Side-chain replacements in a minibinder against a pentatricopeptide repeat protein

The target was a pentatricopeptide repeat-containing protein from lamiids, possibly a single domain of it, with this sequence: MNSWNAHPKCKRLDDANKVFELMEVKDVVSWNALVTGYSQIGRFDETLGLFERMREEEIELNVVTWSVVILGYVQRDLGYEALNIFKEMMLSRAEPNVITLVFVLSGCASIGALRQGKETHCYLFLCL

Its binding site was a mostly helical surface, and the starting design was an 84-residue minibinder: MDEELEKFLKKIAFIMIDFFIPEYESEEEPSKEEVEKKLKTVRGFIKELEENFGDSPEGKAVKAAISTLKEEEEYLEELLKELQ

Co-folded model of the target and the binder:
């Protein structure tokens, strides 16, 4: 057992993803479970990749999916992209909740940190 | 969920977006007057959150919002010094 092996929870989620990819019909619940799972373990490249696929396949997005995508952009120091995702969320008539709005404000903080050369504060993670 | 808090946070989010998107797209330095107006707005948001939502059941959300706004306040204060 050593520290450079893959985390066990990451392997279980990747196994779930393999099963998901084999499904002929992928329902909204399965999409959201994977997006949420990857977001919770900090695998934001996977989170954002799944989001893009949901958009391309016209899968209906709920407030959780919008919120974790905004979080993913903030944690990659892409605050402007996070704010543009929020604008898109509002155009789709999805209703943000308090958690969504905190994530948007942390996107603002990410932009502020970039302007000052400071390290980004991840207040979004504390709200989860 | 406190409906009034959600409405106020939404107002803050839209106003902060209006601060950031034009600034990101522009290479021009903001005027002293623009910075002073933004600073007054940010200070007002902080005060309202502390006075009217400090006891909210969503205390973590309020704290995160205040922390974010205080970071912007510090930036605007430093920018204002540079413009003077």
């Amino acid at each position: 057992m050593n520290s450079w092996n893959a985390h066990p929870k990451c392997k279980r989620l990747d196994d779930a993803n393999k099963v998901f990819e084999l499904m002929e019909v992928k329902d909204v619940v399965s999409w959201n479970a994977l997006v949420t799972g990857y977001s919770q373990i900090g695998r934001f490249d996977e989170t954002l990749g799944l989001f893009e696929r949901m958009r391309e396949e016209e899968i209906e997005l709920n407030v959780v999916t919008w919120s974790v995508v905004i979080l993913g952009y903030v944690q990659r120091d892409l605050g402007y992209e996070a704010l543009n995702i929020f604008k898109e969320m509002m155009l789709s008539r999805a209703e943000p909740n308090v958690i969504t709005l905190v994530f948007v404000l942390s996107g603002c903080a990410s932009i502020g940190a970039l302007r000052q050369g400071k390290e980004t504060h991840c207040y979004l993670f504390l709200c989860l | 969920m406190d409906e009034e808090l959600e409405k106020f946070l939404k107002k803050i989010a839209f106003i902060m977006i209006d601060f950031f998107i034009p600034e990101y797209e522009s290479e021009e330095e903001p005027s002293k007057e623009e910075v002073e107006k933004k600073l007054k707005t940010v200070r007002g948001f902080i005060k309202e959150l502390e006075e009217n939502f400090g006891d909210s059941p969503e205390g973590k959300a309020v704290k995160a919002a205040i922390s974010t706004l205080k970071e912007e306040e510090e930036y605007l204060e430093e920018l204002l010094k540079e413009l003077q």

The site combined nonpolar target residues, including L83, F86, M90, V98, L101, L105 and I111, with polar or charged ones such as Y80, K87, R115 and Y123. The binder met it mainly through helices 1 and 3. Every structure and binding outcome described here came from computation, and none was measured.

1. The first mutant combined E6V and I17V, and it outperformed the starting design in silico. On binder helix 1, E6 had rested against target N97 and V98, whereas valine only grazed P96, V98 and L101. The smaller V17 kept isoleucine's contacts with target L83, F86 and K87. Elsewhere, binder I21 gained target L83, and binder T68 lost target A109. Removing a charge beside a nonpolar patch may have helped, as may a closer fit of the helix, but neither replacement was tested alone. Both were carried forward.

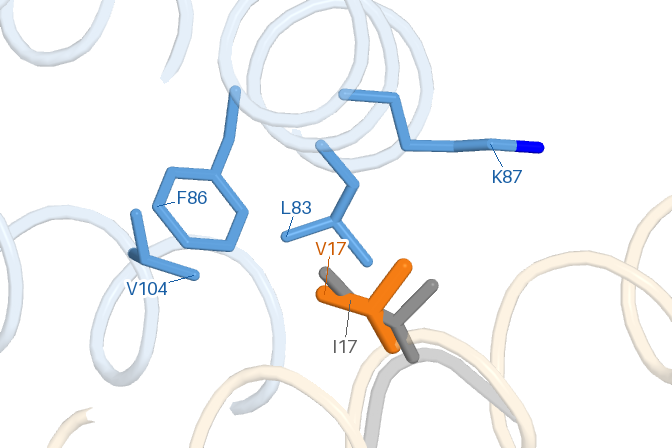
Binder replacement I17V beside target L83, F86, K87 and V104, with the old side chain in gray, the new one in orange and target residues in blue. Throughout, dashed lines are the polar contacts of just the one model drawn; the discussion ignores those that don't recur across predictions.

2. With A13W and V17M, predicted affinity was far lower than for the best design so far. Binder A13 had sat against target F86, and binder V17, a helical turn away, against L83, F86 and K87. The mutant could not be placed reliably on the target and was dropped. Tryptophan plausibly overfilled a space suited to alanine, although both side chains grew at once.

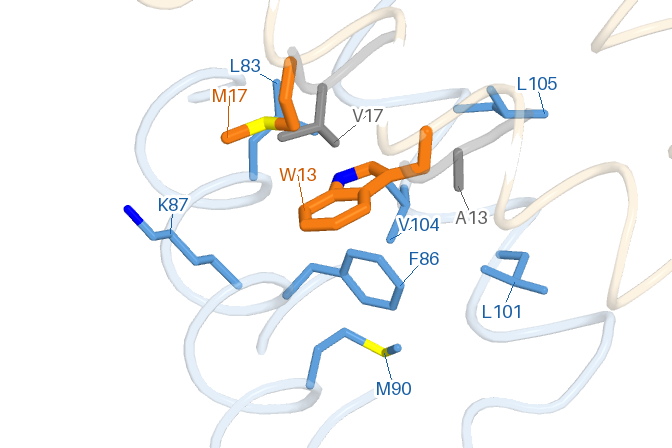
Replacements A13W and V17M among target L83, F86, K87, M90, L101, V104 and L105.

3. The pair I21H and E25Q left predicted affinity about the same. In helix 1, binder I21 had touched target Y80, L83, N84 and K87, of which histidine retained only K87. Binder Q25 lost the hydrogen bond and packing that glutamate had made with target Y80, while binder L9 gained target V98. The contacts did not clearly explain why these losses cost so little. Neither replacement was kept.

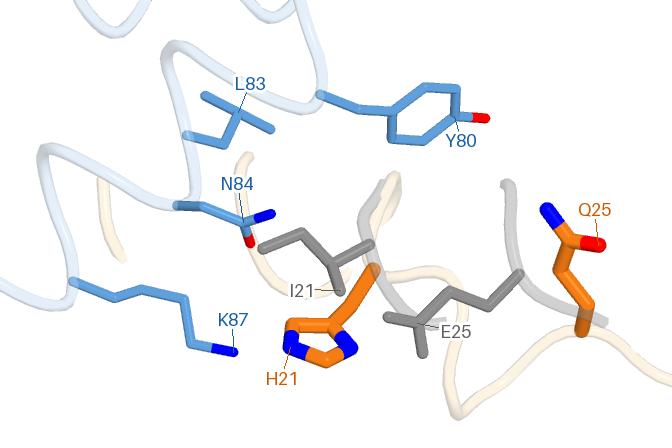
Replacements I21H and E25Q near target Y80, L83, N84 and K87.

4. A65P was computed to be strongly unfavorable. Binder A65, in helix 3, had only brushed target L105, yet the mutant yielded no dependable bound structure and was discarded. Proline lacks the backbone amide hydrogen that a helix uses for hydrogen bonding, so a distorted helix was a likelier cause than the loss of one light contact.

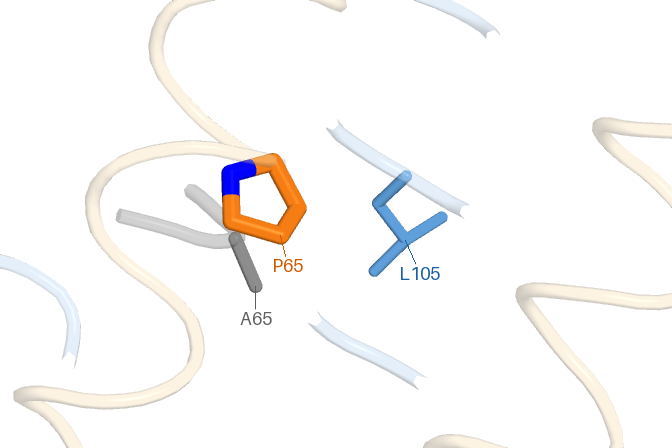
Replacement A65P next to target L105.

5. A mutant carrying I12H and Y75D was much less likely to bind, by the model. Binder I12, in helix 1, had lightly touched target L105, and binder Y75, in helix 3, had lain against target R115 and Q116. The new binding arrangement was uncertain. Aspartate might seem a natural partner for arginine, but it cannot supply a ring's broad packing surface, and histidine put a polar group near a leucine. Either could have been responsible, and both were dropped.

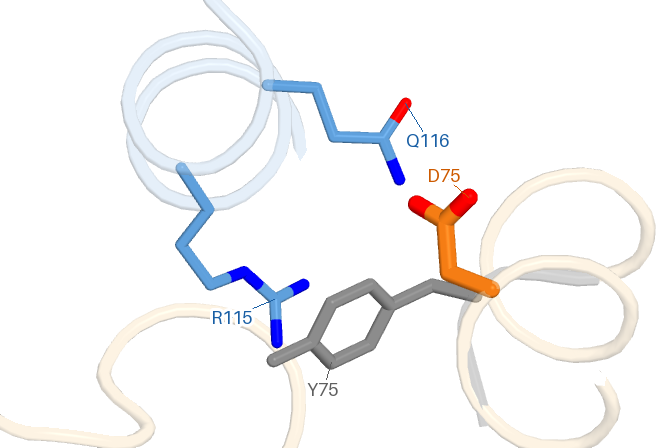
Replacement Y75D near target R115 and Q116, with the mutant laid onto the earlier design's pose.

6. E23M raised predicted affinity. In helix 1, binder E23 had formed a salt bridge with target R115. Methionine instead packed against that arginine and hydrogen-bonded to it through the backbone. Binder F20 lost R115, but binder L5 and L9 gained target V98, and binder I12 settled against target L105. Exposed salt bridges often contribute little because water competes for both charges, so the trade for more packing along the helix probably paid off. This mutant became the best design so far.

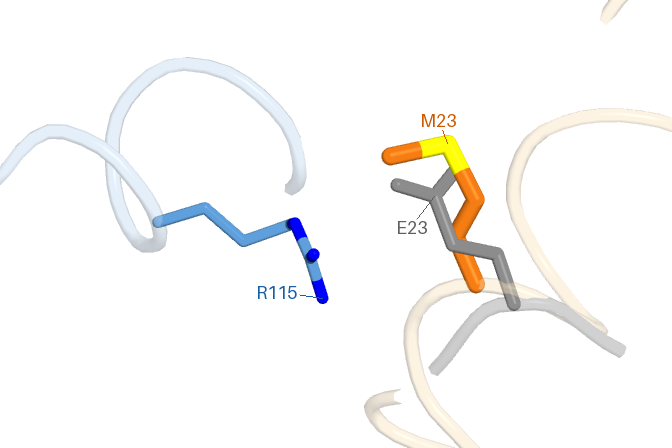
Replacement E23M beside target R115.

7. Together, Y24E, A64Q and T68E were expected to hurt binding severely. Binder Y24 had packed against target Y80 and I111, but glutamate found no lasting partner, and neighboring E25 lost its hold on Y80. In helix 3, position 64 moved from target Y123 and L126 to V102 and L124, and binder K60 lost L126. Binder E68 kept target L105 and added A109 and a hydrogen bond to S106, while binder E71 also reached A109. Losing the aromatic ring at position 24 may have outweighed these gains, though its effect was not isolated. The mutant was set aside.

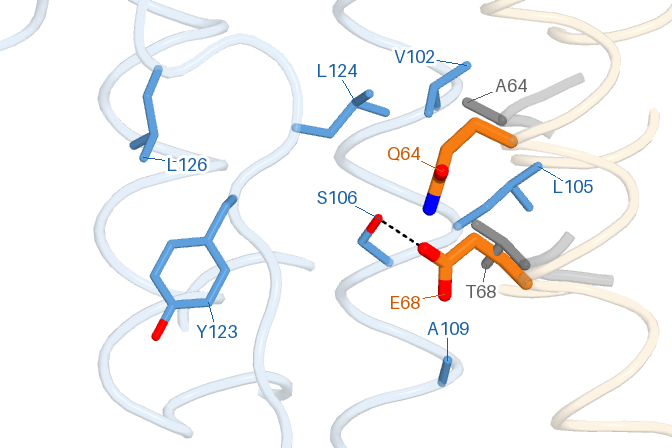
Replacements T68E and A64Q with target V102, L105, S106, A109, Y123, L124 and L126.

8. I21M underperformed the best design so far by a wide margin in silico. Binder I21 had contacted target L83 and K87, whereas methionine lay against Y80, L83 and I111. Binder Y24 gained target G112, and binder S26 made a backbone hydrogen bond to target R115. However, binder F20 lost target C108 and I111, and binder M23 stopped packing against R115. In this setting the longer side chain seemed to unsettle its neighbors, and the mutant was not kept.

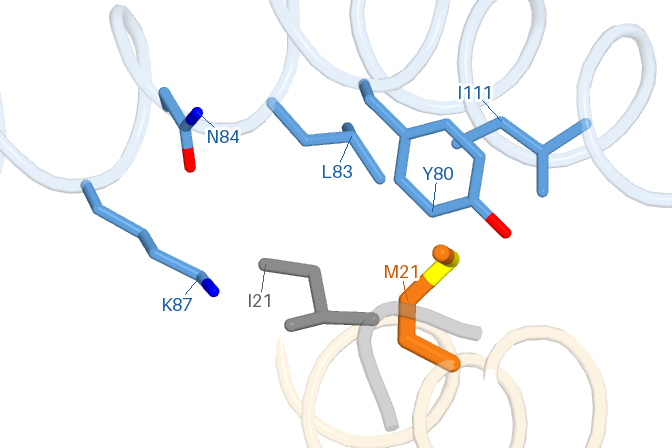
Replacement I21M among target Y80, L83, N84, K87 and I111.

9. For V6D, V17Y and E29T, predicted affinity fell sharply. Binder V6 had skimmed target P96, V98 and L101, binder V17 had fitted against L83, F86 and K87, and binder E29, in a loop, had formed a salt bridge with target R115. No reliable complex emerged, and the mutant was discarded. A charge beside nonpolar residues, an oversized ring and a lost ion pair were all plausible causes.

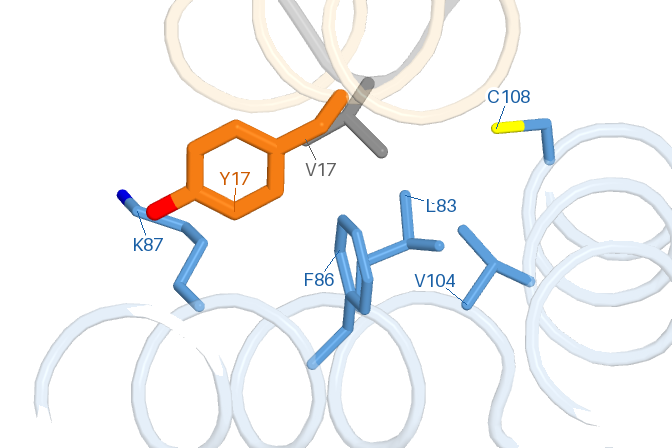
Replacement V17Y, laid onto the earlier design's pose, with target L83, F86, K87, V104 and C108.

10. The combination of I21M, A61E and E72T was computed to be favorable. Binder M21 kept isoleucine's partners, target L83 and K87, and added Y80 and N84. In helix 3, E61 packed against target V98, which alanine had hardly reached. Binder T72 only grazed target A109, giving up glutamate's packing with C108 and A109 and its hydrogen bond to the A109 backbone. Binder V17 also lost target K87, and binder K60 lost target L126 and L128. Since I21M alone had fared badly, one or both helix 3 replacements probably let methionine settle differently. All three were carried forward.

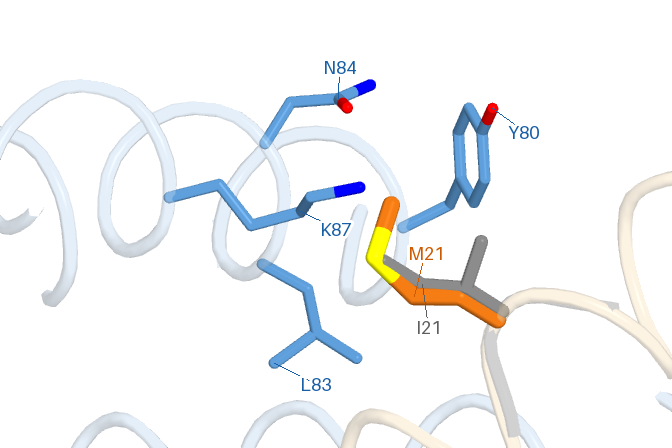
Replacement I21M facing target Y80, L83, N84 and K87.

11. T68E on its own was computed to be roughly neutral. Like threonine, binder E68 lay against target L105, and it added packing and a hydrogen bond with S106. The cost of stripping water from a carboxylate may have canceled that gain. The replacement was not kept, but it suggested that Y24E or A64Q had driven the decline in mutant 7, albeit in a different background.

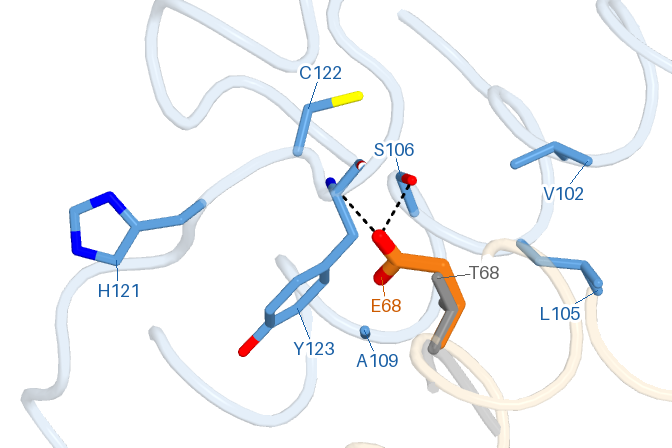
Replacement T68E with nearby target residues, including V102, L105, S106, A109 and Y123.

12. F20K with E71K made the design less likely to bind, by the model. In helix 1, K20 preserved phenylalanine's contacts with target C108 and I111 and added a hydrogen bond to the C108 backbone. However, binder M21 lost target N84, and binder M23 lost both its interactions with target R115. Binder position 71 barely reached target A109 before or after. A flexible, charged lysine was probably a poor substitute for a ring on this nonpolar patch. The pair was dropped.

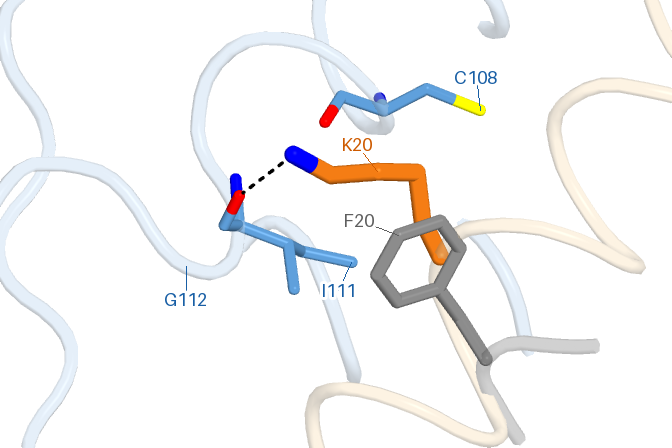
Replacement F20K beside target C108, I111 and G112.

13. The mutant with E27Q and T72R underperformed in silico. Binder loop position 27 had no persistent target contact in either form. Binder R72 turned threonine's light touch on target A109 into packing and a hydrogen bond to its backbone, but binder F20 lost target C108 and I111, and binder K10 lost target P96. The long arginine may have made its local gain at the expense of helix 1. Neither replacement was retained.

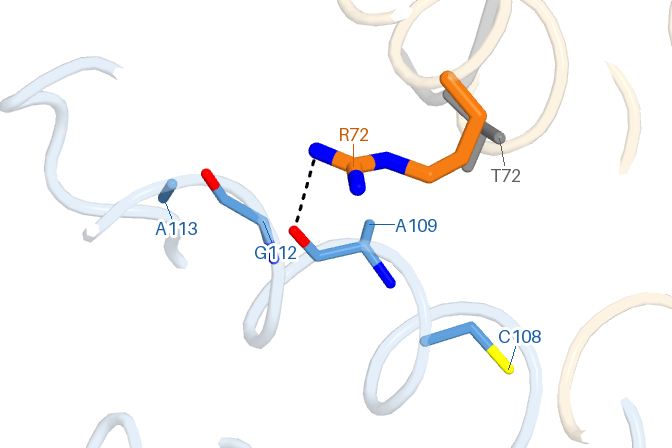
Replacement T72R near target C108, A109, G112 and A113.

14. Predicted affinity was essentially unchanged by V17M and Y75F. Binder M17 added target K87 and V104 to valine's L83 and F86, while binder A13, M16 and M21 lost target F86, L105 and N84, respectively. Binder F75 still covered target G112, R115 and Q116, without tyrosine's hydrogen bond to R115. Gains and losses may have balanced, and the pair was not adopted. Tolerance of methionine here pointed toward A13W as the likelier problem in mutant 2.

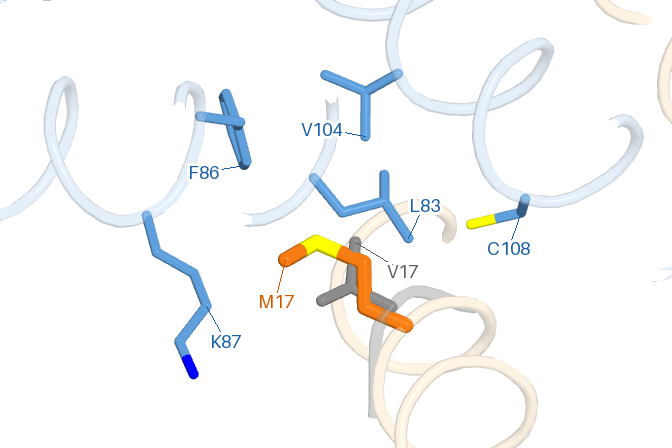
Replacement V17M among target L83, F86, K87, V104 and C108.

15. E71K alone performed on a par with the best design so far in silico. In helix 3, binder E71 had only brushed target A109, and lysine made no lasting contact. The charge reversal was not kept, but its neutrality implicated F20K in the decline of mutant 12.

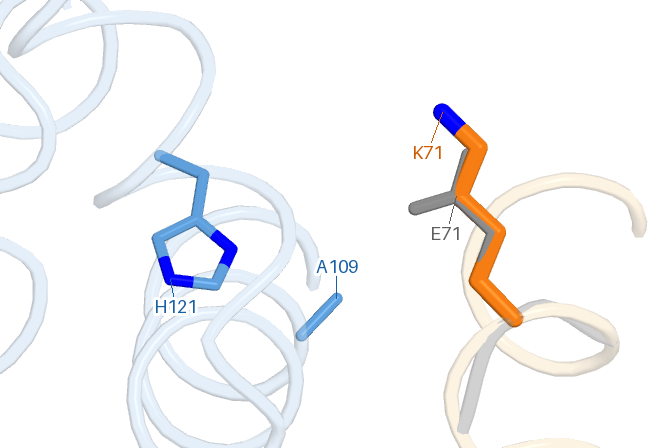
Replacement E71K near target A109 and H121.

16. E71R was expected neither to help nor to hurt. Arginine, like glutamate, just grazed target A109, which suggested that binder position 71 was too peripheral for its charge to matter much. Glutamate stayed.

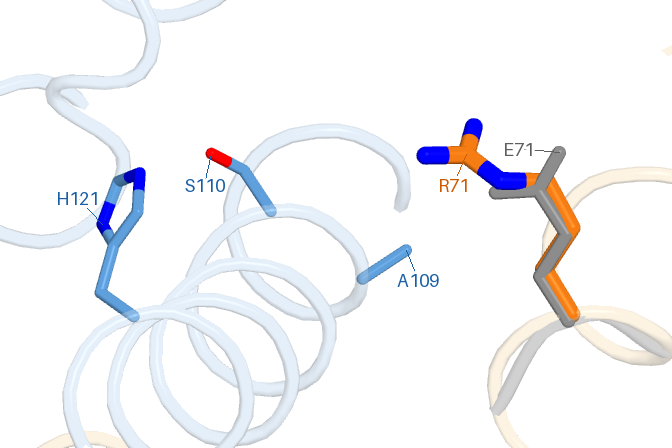
Replacement E71R with target A109, S110 and H121.

17. With E25Q, E27Q and A65R, binding was far less likely, by the model. Binder E25 had packed against and hydrogen-bonded to target Y80, binder E27 had lacked a steady partner, and binder A65 had lightly touched target V102 and L105. The mutant had no trustworthy bound structure and was rejected. Both glutamine replacements had appeared earlier with milder outcomes, so a bulky, charged arginine facing nonpolar residues was the leading suspect.

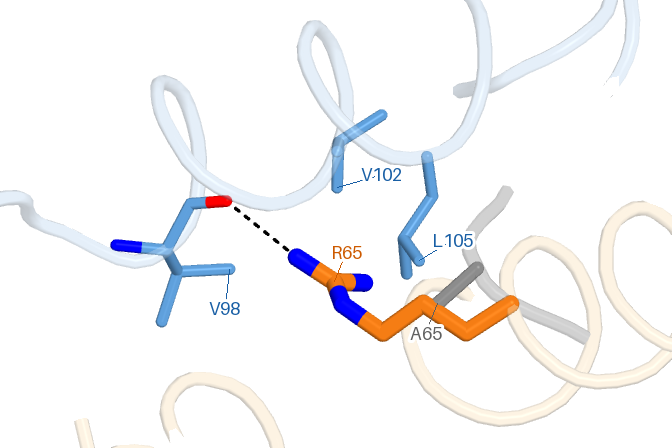
Replacement A65R facing target V98, V102 and L105.

The best design overall was mutant 10, which carried E6V, I17V, I21M, E23M, A61E and E72T. It far outperformed the starting design in silico, and its interface was predicted with confidence.

Its sequence was: MDEELVKFLKKIAFIMVDFFMPMYESEEEPSKEEVEKKLKTVRGFIKELEENFGDSPEGKEVKAAISTLKETEEYLEELLKELQ

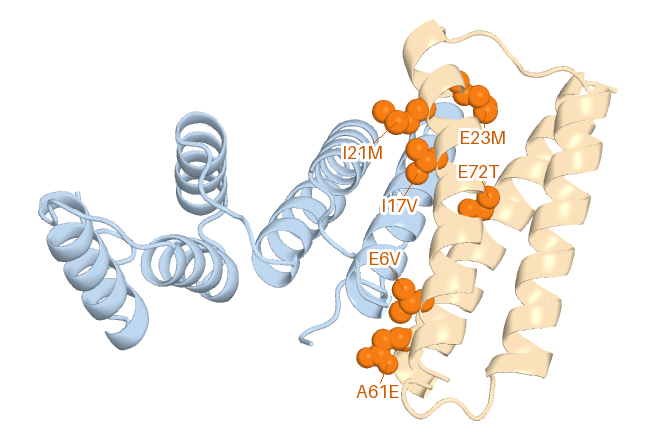
The whole final complex, with the target in pale blue, the binder in pale orange and the side chains that differ from the start as orange spheres.

Against this target, the predictions favored a long nonpolar face on binder helix 1. Binder L5 and L9 covered the target's V98 and L101 patch, I12 and M16 met target L105, and A13, F14 and V17 gathered around target F86. They appeared to favor a small residue at binder position 13, a nonaromatic hydrophobic one at 17, and rings at 20 and 24 against target C108, I111 and Y80. Methionine was favored at 23, but at 21 only in the company of A61E and E72T.

Around this face, the favored design paired binder K10 with target E95, binder E25 with target Y80 and binder S67 with target Y123, and it surrounded target R115 with binder M23, E29 and Y75. On helix 3, the predictions supported alanine at 65 and an aromatic ring at 75, while tolerating glutamate at 68 and either charge at 71. They argued against proline within that helix, large rings at 13 or 17, and charged side chains at 20, 24, 65 or 75, although most of those warnings came from combined replacements. Above all, they favored preserving the packing of helix 1 over adding a hydrogen bond at its expense.